# Recognition of SGT1 by an antibody Fv

The target is protein SGT1 from Lamiales: MASSDLEKKAKEAFIDDHFELAVDLYSQAIALSPSNAELFADRAQANIKLQNFTEAVADANKAIELDPSMAKAYLRKGQVL

The starting Fv, with its heavy and light chains each numbered sequentially: VH: EVQLVESGGGLVQPGKSLKLSCEASGFPFSKYYMHWVRQAPGRGLESVAYINSSGSTAKYADAVKGRFTVSRDNAKNLLFLQMNILKSEDTAMYYCARLYSGRSYWGQGTMVTVSS VL: DIQMTQSPSSLPASLGDRVTINCQASQDVLKLLNWYQQKPGKAPKLLIYYANKLKDGVPSRFSGSGSGRDSSFTISSLESEDIGSYYCQQSLEGPYTFGPGTKLEIK

In silico complex, binder last:
């Protein structure tokens, strides 16, 4: 039930190309750790794979807000734009 | 807008075969897992099968293993369900669905009746 | 496969009643638990996802709670348009199995 356990499961789903499940599990991890910028950046990546670009931009922007130095978040935003 | 349209249902005798189709539009079909869900008249919803985005991996409910095969044609945005050795308990409305928690979409269904 | 159960199977209720439907999974499904409403002759409609998140456009009288193996769905004050069947569904492990359903009727 810990956020890190959910994050691990989300990464496994992402590796298996199950991007819907990855988004769902990242969302559960975010609910437990809402200030963790990396979770938002990783959910943005899963949303990009699903071509959910509005959601991906929102996630990337939230990651930047939480950690303005996170290069991954700017990369995700750039991949949409 | 997302649309899922099933076809291929009908009346069929026990032991025979039938192939259902689902045409998808309004979303990047090849990126999503797809599902078949059925509902016998007056009964509840029952998951039948699902298939991953590439079509390389499929899973089935125990009641249909070995008899049904799910497949997809991503170039044509089509999902299929091949139903072999049909039984009366397979009588149901068959729905094509994209099941993604906050964004699930369902077709209108196609009726399959297995009766002698 | 993850097995899902629901109680009650049939729920006669009066307008304005608070109604609660329970759902159990055979194993931990985290909060990957959904609630659907189905009207006769129609495809199911998603009401609740992530166990307790209301889908946009769904009235606030609907709510969900729980996690792990036990979840519940509540209508705070029953309205006539709420008549229909209700299903829980796990979305952790395919096939995404449904509960057997609860038929909600006006008595």
């Amino acid at each position: 039930m810990a956020s890190s356990d959910l994050e691990k499961k989300a990464k496994e789903a992402f590796i298996d190309d199950h991007f819907e499940l990855a988004v769902d599990l990242y969302s559960q991890a975010i609910a437990l750790s809402p200030s963790n910028a990396e979770l938002f950046a990783d959910r943005a990546q899963a949303n990009i794979k699903l071509q959910n670009f509005t959601e991906a931009v929102a996630d990337a922007n939230k990651a930047i807000e939480l950690d303005p130095s996170m290069a991954k978040a700017y990369l995700r935003k750039g991949q949409v734009l | 807008e997302v649309q899922l349209v099933e076809s291929g249902g009908g009346l069929v005798q026990p032991g025979k075969s039938l192939k259902l189709s689902c045409e998808a539009s309004g979303f990047p079909f090849s990126k999503y897992y797809m599902h078949w869900v059925r509902q016998a008249p007056g009964r509840g919803l029952e998951s039948v099968a699902y298939i991953n985005s590439s079509g390389s991996t499929a899973k089935y409910a125990d009641a249909v293993k070995g008899r049904f095969t799910v497949s997809r044609d991503n170039a044509k945005n089509l999902l299929f369900l091949q139903m072999n050795i049909l039984k009366s308990e397979d009588t149901a409305m068959y729905y094509c669905a994209r099941l993604y928690s906050g964004r699930s979409y369902w077709g209108q269904g196609t009726m399959v009746t297995v009766s002698s | 496969d993850i097995q899902m159960t629901q109680s009650p199977s049939s729920l006669p209720a009066s307008l304005g009643d608070r109604v609660t439907i329970n759902c159990q999974a055979s194993q931990d499904v985290l909060k990957l638990l959904n609630w659907y409403q189905q009207k006769p002759g129609k495809a199911p409609k998603l009401l609740i996802y992530y166990a307790n998140k209301l889908k946009d456009g769904v009235p606030s009288r609907f709510s969900g709670s729980g996690s792990g193996r036990d979840s519940s769905f509540t209508i705070s004050s029953l309205e006539s348009e709420d008549i229909g069947s209700y299903y829980c569904q796990q979305s952790l492990e395919g096939p995404y199995t449904f509960g057997p359903g609860t038929k909600l009727e006006i008595k």

Every structure and binding outcome described here is a computed prediction, and none has been measured.

## Trial 1. Light Tyr50Arg

With light Tyr50Arg in CDR-L2, the Fv is predicted to bind more tightly than the starting design. The tyrosine lies against target Asp24, Ser27 and Gln28 and hydrogen bonds to Asp24 and Ser27. Arginine still rests on Asp24 and Ser27, but forms a salt bridge with Asp24 and a hydrogen bond with Gln28. Elsewhere, light Leu30 gains contact with target Lys9.

Pairing a positive side chain with an acidic spot on the helix plausibly accounts for the gain, outweighing any repulsion from nearby target Arg43. This variant becomes the running best.

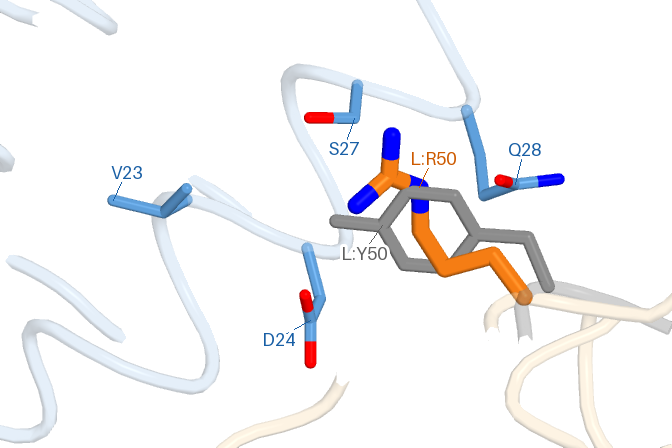
Light Tyr50Arg beside target Asp24, Ser27 and Gln28, with the old side chain in gray, the new one in orange and target residues in blue. These views use one predicted model apiece and draw its polar contacts as dashes; some don't hold up in repeat predictions, and the text doesn't count them.

## Trial 2. Heavy Tyr100Pro and light Ser91Gly

Combining heavy Tyr100Pro in CDR-H3 with light Ser91Gly in CDR-L3 is predicted to destabilize the complex greatly. Heavy Tyr100 covers target Glu20, Val23 and Leu50, whereas proline only grazes Glu20 and Asp24. Light position 91 hardly reaches target Leu21 with either residue.

Other contacts also shift. Heavy Tyr33 loses its hold on target Glu20 and light Arg50 loses its salt bridge, while new contacts, including a salt bridge from heavy Arg98 to target Glu20, appear not to compensate. Removal of the aromatic ring is a likely cause, although either mutation could alter the shape of its loop. Neither is kept.

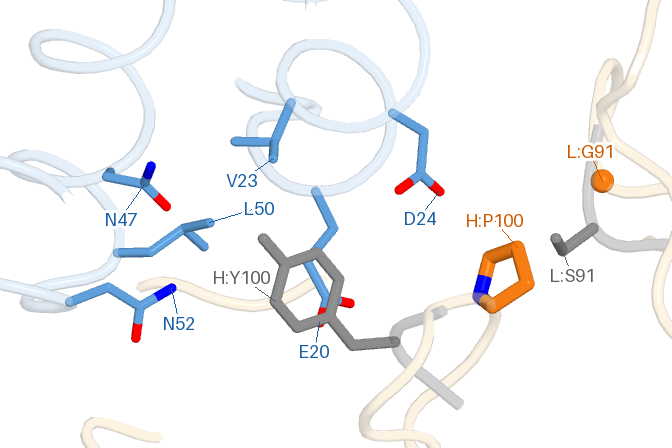
Heavy Tyr100Pro and light Ser91Gly, with target Glu20, Val23, Asp24 and Leu50.

## Trial 3. Heavy Tyr100Trp and light Lys31Arg

Combining heavy Tyr100Trp with light Lys31Arg in CDR-L1 is predicted to stabilize the complex. Tryptophan preserves the tyrosine's contacts with target Glu20, Val23 and Leu50, extends to Asn52, and adds hydrogen bonds to Asp24 and the Glu20 backbone. Light residue 31 merely brushes target Gln28 before and after, and light Arg50 gives up its salt bridge with target Asp24.

The larger indole, with its broad face and hydrogen bond donor, seems suited to this mixed polar and nonpolar patch. The contacts point to the tryptophan, but neither mutation is tested alone. Both are carried forward in the new running best.

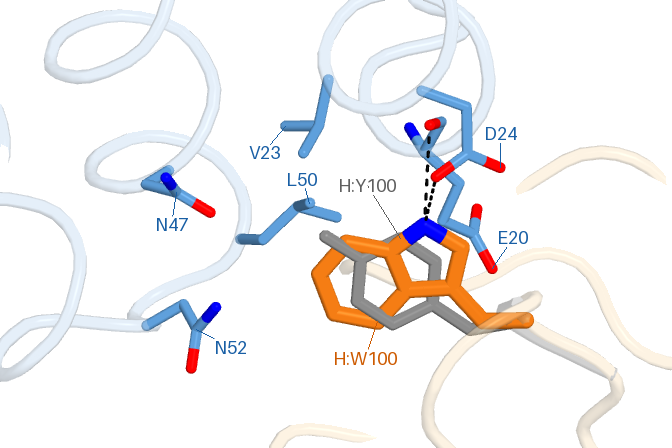
Heavy Tyr100Trp among target Glu20, Val23, Asp24, Leu50 and Asn52.

## Trial 4. Heavy Tyr32Asp and Tyr33Arg

A variant carrying heavy Tyr32Asp and Tyr33Arg in CDR-H1 is predicted to bind far more weakly. In the running best, heavy Tyr32 rests on target Glu20 and Leu50 and hydrogen bonds to the Leu50 backbone. Heavy Tyr33 lies against target His18 and Glu20, bonding to Glu20 through its own backbone.

The variant cannot be placed reliably on the target, so its contacts are unknown. Exchanging adjacent rings for charged side chains probably removes much of the loop's packing surface. Both tyrosines stay.

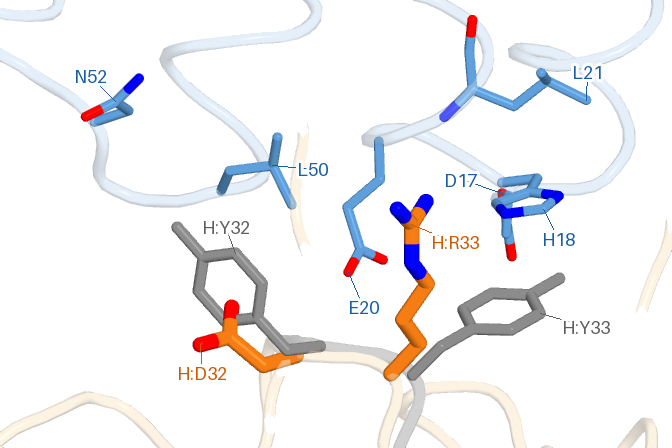
Heavy Tyr32Asp and Tyr33Arg, laid onto the earlier design's pose, near target His18, Glu20 and Leu50.

## Trial 5. Heavy Tyr32Glu

On its own, heavy Tyr32Glu is predicted to destabilize the complex severely. No dependable binding geometry emerges. Glutamate would replace the ring that spans target Glu20 and Leu50 with a negative charge close to Glu20, so lost packing and repulsion may both contribute. The same reasoning could apply to the aspartate in trial 4. The running best is unchanged.

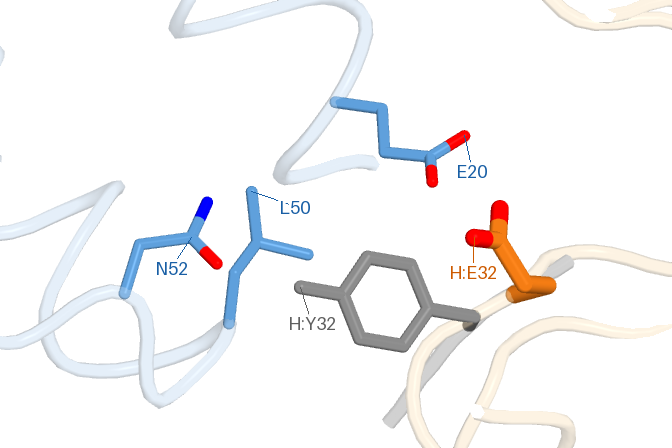
Heavy Tyr32Glu with target Glu20, Leu50 and Asn52.

## Trial 6. Heavy Tyr33Trp

Heavy Tyr33Trp gives an Fv that is predicted to bind more weakly. Tryptophan retains the contact with target His18 and the main-chain hydrogen bond to Glu20, and adds a bond to the backbone of target Asp17. However, it no longer packs against Glu20. Heavy Lys31 also loses target Gln51, while light Leu32 picks up target Leu25.

The bulkier ring may shift CDR-H1 enough to cost more than the new hydrogen bond returns. The mutation is dropped.

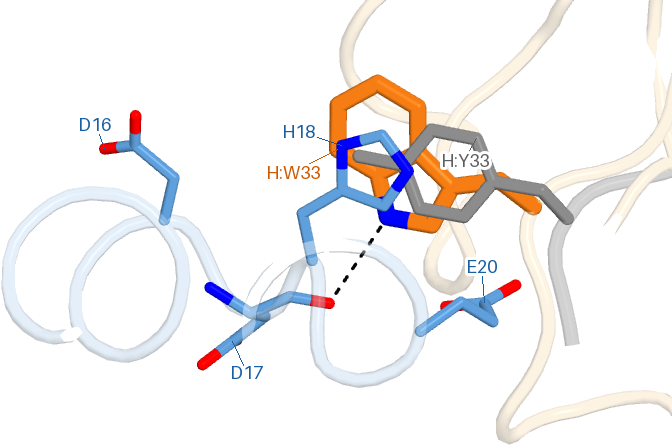
Heavy Tyr33Trp beside target Asp16, Asp17, His18 and Glu20.

## Trial 7. Heavy Arg103Ser

In CDR-H3, heavy Arg103Ser is predicted to destabilize the complex strongly. The arginine lies along target Glu55, forms a salt bridge with it and hydrogen bonds to target Asn52. The variant's placement is uncertain, but serine is neutral and probably too short to reach these partners. Arginine is retained.

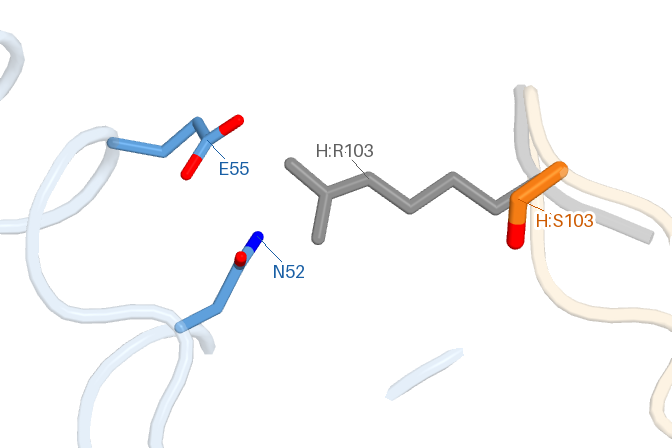
Heavy Arg103Ser, superimposed on the earlier design's pose, with target Asn52 and Glu55.

## Trial 8. Heavy Tyr33Asp and Trp100Phe

When heavy Tyr33Asp accompanies heavy Trp100Phe, the Fv is predicted to bind much more weakly. Aspartate keeps the main-chain hydrogen bond and contact with target Glu20, but loses His18 and brings its own negative charge close to Glu20. Phenylalanine still covers target Glu20, Val23 and Leu50, yet lacks the tryptophan's hydrogen bonds and its reach to Asn52.

Repulsion and lost polar contacts are both reasonable explanations, and this trial cannot separate them. The running best stands.

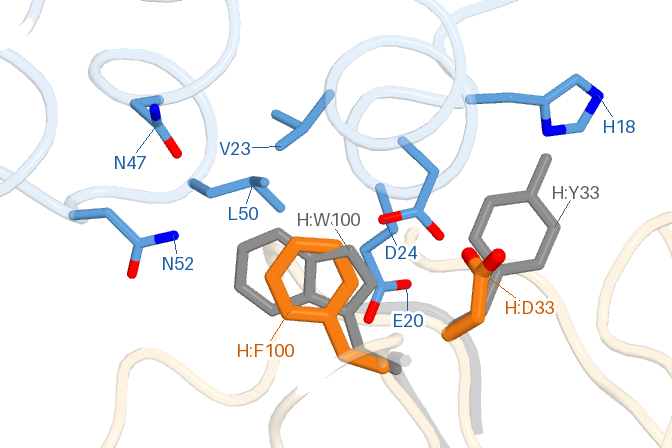
Heavy Tyr33Asp and Trp100Phe with target His18, Glu20, Val23, Asp24, Leu50 and Asn52.

## Trial 9. Light Leu32Phe

The CDR-L1 mutation light Leu32Phe is predicted to destabilize the complex greatly. Leucine sits against target Asp24, and the phenylalanine variant has no trustworthy pose for comparison. A rigid ring might crowd a site also used by heavy Trp100, heavy Ser101 and light Arg50, but the leucine's modest contact does not itself explain so large an effect. Leucine stays.

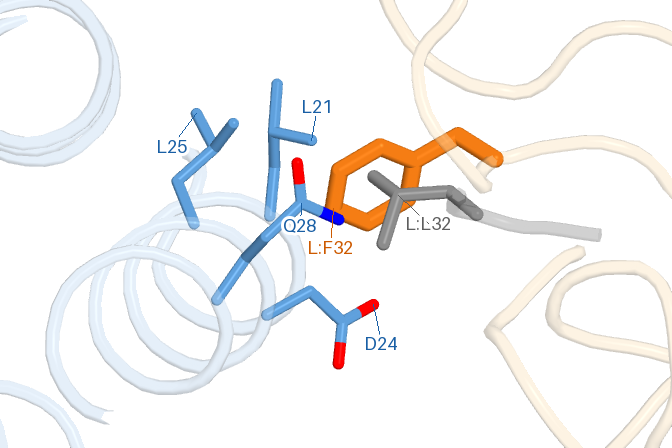
Light Leu32Phe near target Leu21, Asp24, Leu25 and Gln28.

## Trial 10. Heavy Tyr33His

With heavy Tyr33His alone, the Fv is predicted to bind far more weakly. Its position on the target is unresolved. The smaller, more polar imidazole may be unable to reproduce the tyrosine's packing against target His18 and Glu20. Together with trial 6, this suggests that aromatic character is insufficient and that the site favors the size and shape of tyrosine, which is kept.

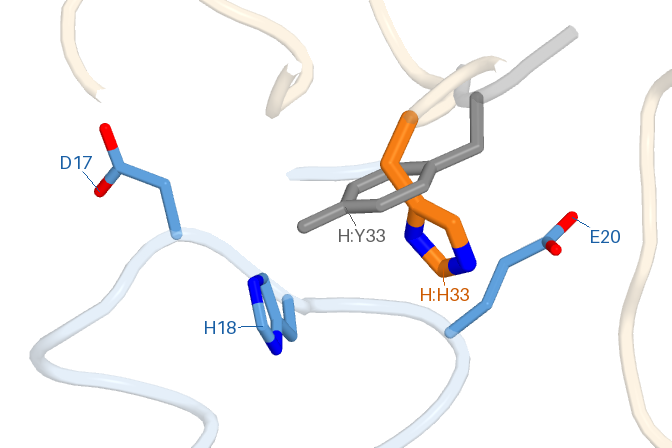
Heavy Tyr33His beside target Asp17, His18 and Glu20.

## Trial 11. Light Leu30Val

Light Leu30Val, in CDR-L1, is predicted to destabilize the complex. Leucine reaches a largely nonpolar patch formed by target Met1, Leu6, Lys9 and Leu25. Valine loses these contacts, and its backbone instead hydrogen bonds to target Gln28. The shorter side chain apparently cannot span the gap, despite being hydrophobic too. The running best keeps leucine.

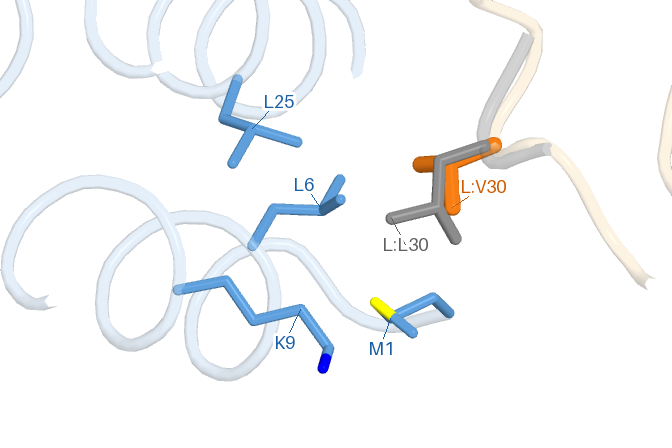
Light Leu30Val with target Met1, Leu6, Lys9 and Leu25.

## Trial 12. Heavy Lys31Leu and light Leu92Trp

An Fv bearing heavy Lys31Leu in CDR-H1 and light Leu92Trp in CDR-L3 is predicted to bind much more weakly. Beforehand, heavy Lys31 leans on target Gln51 and light Leu92 only skims target Leu21. Afterward, no reliable arrangement is found. Leucine may suit the polar Gln51 poorly, or tryptophan may be too bulky, but the contacts do not identify the cause. Both mutations are discarded.

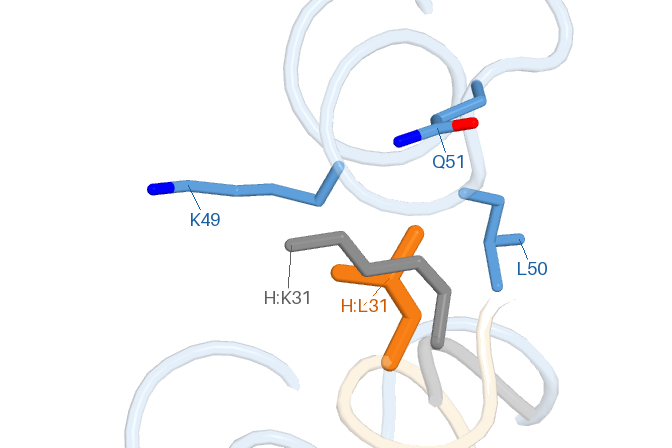
Heavy Lys31Leu near target Lys49, Leu50 and Gln51.

## Trial 13. Heavy Pro28His

Heavy Pro28His, in CDR-H1, is predicted to destabilize the complex severely. Proline fits against target Gln51, which histidine scarcely reaches, and light Leu32 gains contact with target Leu25. These small changes do not account for the size of the loss. One possibility is that proline's restricted backbone holds the loop in a shape that presents heavy Tyr32 and Tyr33. Proline remains.

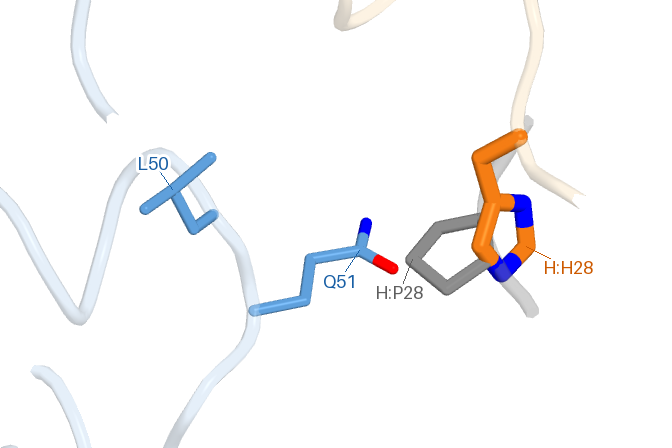
Heavy Pro28His beside target Leu50 and Gln51.

## Trial 14. Heavy Trp100Phe and Arg103Leu

Together, heavy Trp100Phe and Arg103Leu yield a variant that is predicted to bind far more weakly. It has no credible pose. Phenylalanine lacks the indole donor of a residue that bonds to target Glu20 and Asp24, and leucine cannot replace the arginine's polar links to target Asn52 and Glu55. Trial 7 suggests that losing the arginine could suffice, leaving the phenylalanine's share unknown. Neither mutation is adopted.

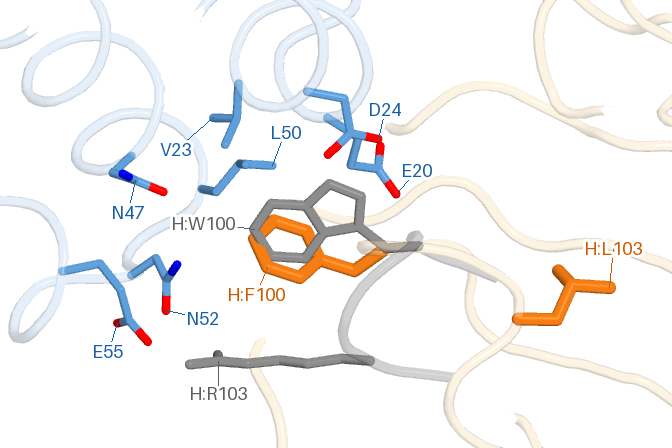
Heavy Trp100Phe and Arg103Leu, laid onto the earlier design's pose, with target Glu20, Asp24, Asn52 and Glu55.

## Trial 15. Heavy Leu99Lys and light Arg50Thr

Pairing heavy Leu99Lys in CDR-H3 with light Arg50Thr is predicted to destabilize the complex greatly. Heavy Leu99 has no consistent target contact, while light Arg50 lies on target Asp24 and Ser27 and hydrogen bonds to Gln28. The variant's contacts cannot be assigned with confidence. Threonine may fall short of the helix, and lysine may disturb the packing of CDR-H3 within the Fv. The running best is unchanged.

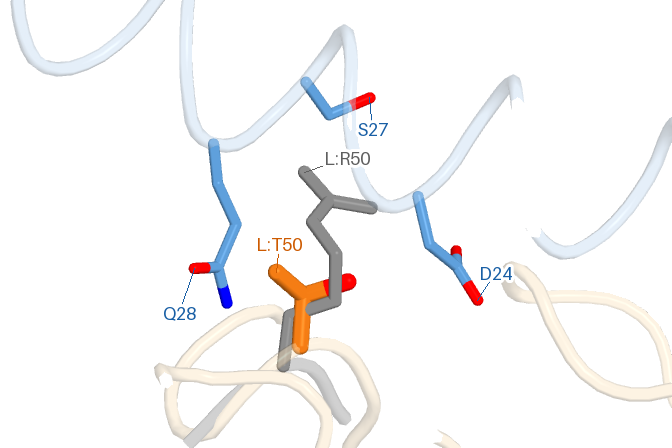
Light Arg50Thr with target Asp24, Ser27 and Gln28.

## The final design

The best design overall comes from trial 3 and carries heavy Tyr100Trp, light Lys31Arg and light Tyr50Arg. It is predicted to bind far more tightly than the starting Fv, with a confidently modelled interface.

Its sequence is: VH: EVQLVESGGGLVQPGKSLKLSCEASGFPFSKYYMHWVRQAPGRGLESVAYINSSGSTAKYADAVKGRFTVSRDNAKNLLFLQMNILKSEDTAMYYCARLWSGRSYWGQGTMVTVSS VL: DIQMTQSPSSLPASLGDRVTINCQASQDVLRLLNWYQQKPGKAPKLLIYRANKLKDGVPSRFSGSGSGRDSSFTISSLESEDIGSYYCQQSLEGPYTFGPGTKLEIK

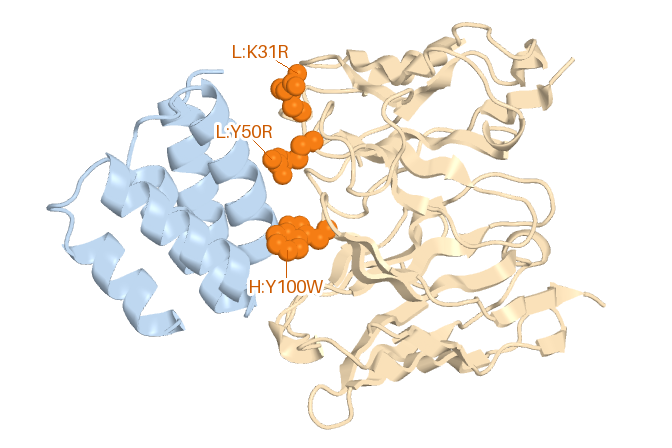
The whole final complex, with the target in pale blue, the binder in pale orange and side chains that differ from the start as orange spheres.

## What SGT1 asks of a binder

The predictions favor an aromatic core over target Glu20, Val23 and Leu50. The best design has tryptophan at heavy 100, combining broad packing with hydrogen bonds, and tyrosines at heavy 32 and 33, the latter reaching target His18. Around this core they favor long, positive side chains near acidic residues: arginine at heavy 103 for target Glu55, and at light 50 for the stretch from target Asp24 to Gln28. Heavy Ser101 also bonds to target Asp24, though it is never varied.

Shape appears to matter as well. Leucine is preferred to the shorter valine at light 30 and to the bulkier phenylalanine at light 32, and proline to histidine at heavy 28. The predictions argue against placing acidic side chains near target Glu20, shrinking the core rings or removing heavy Arg103. They also caution against assuming that a chemically similar residue will fit equally well.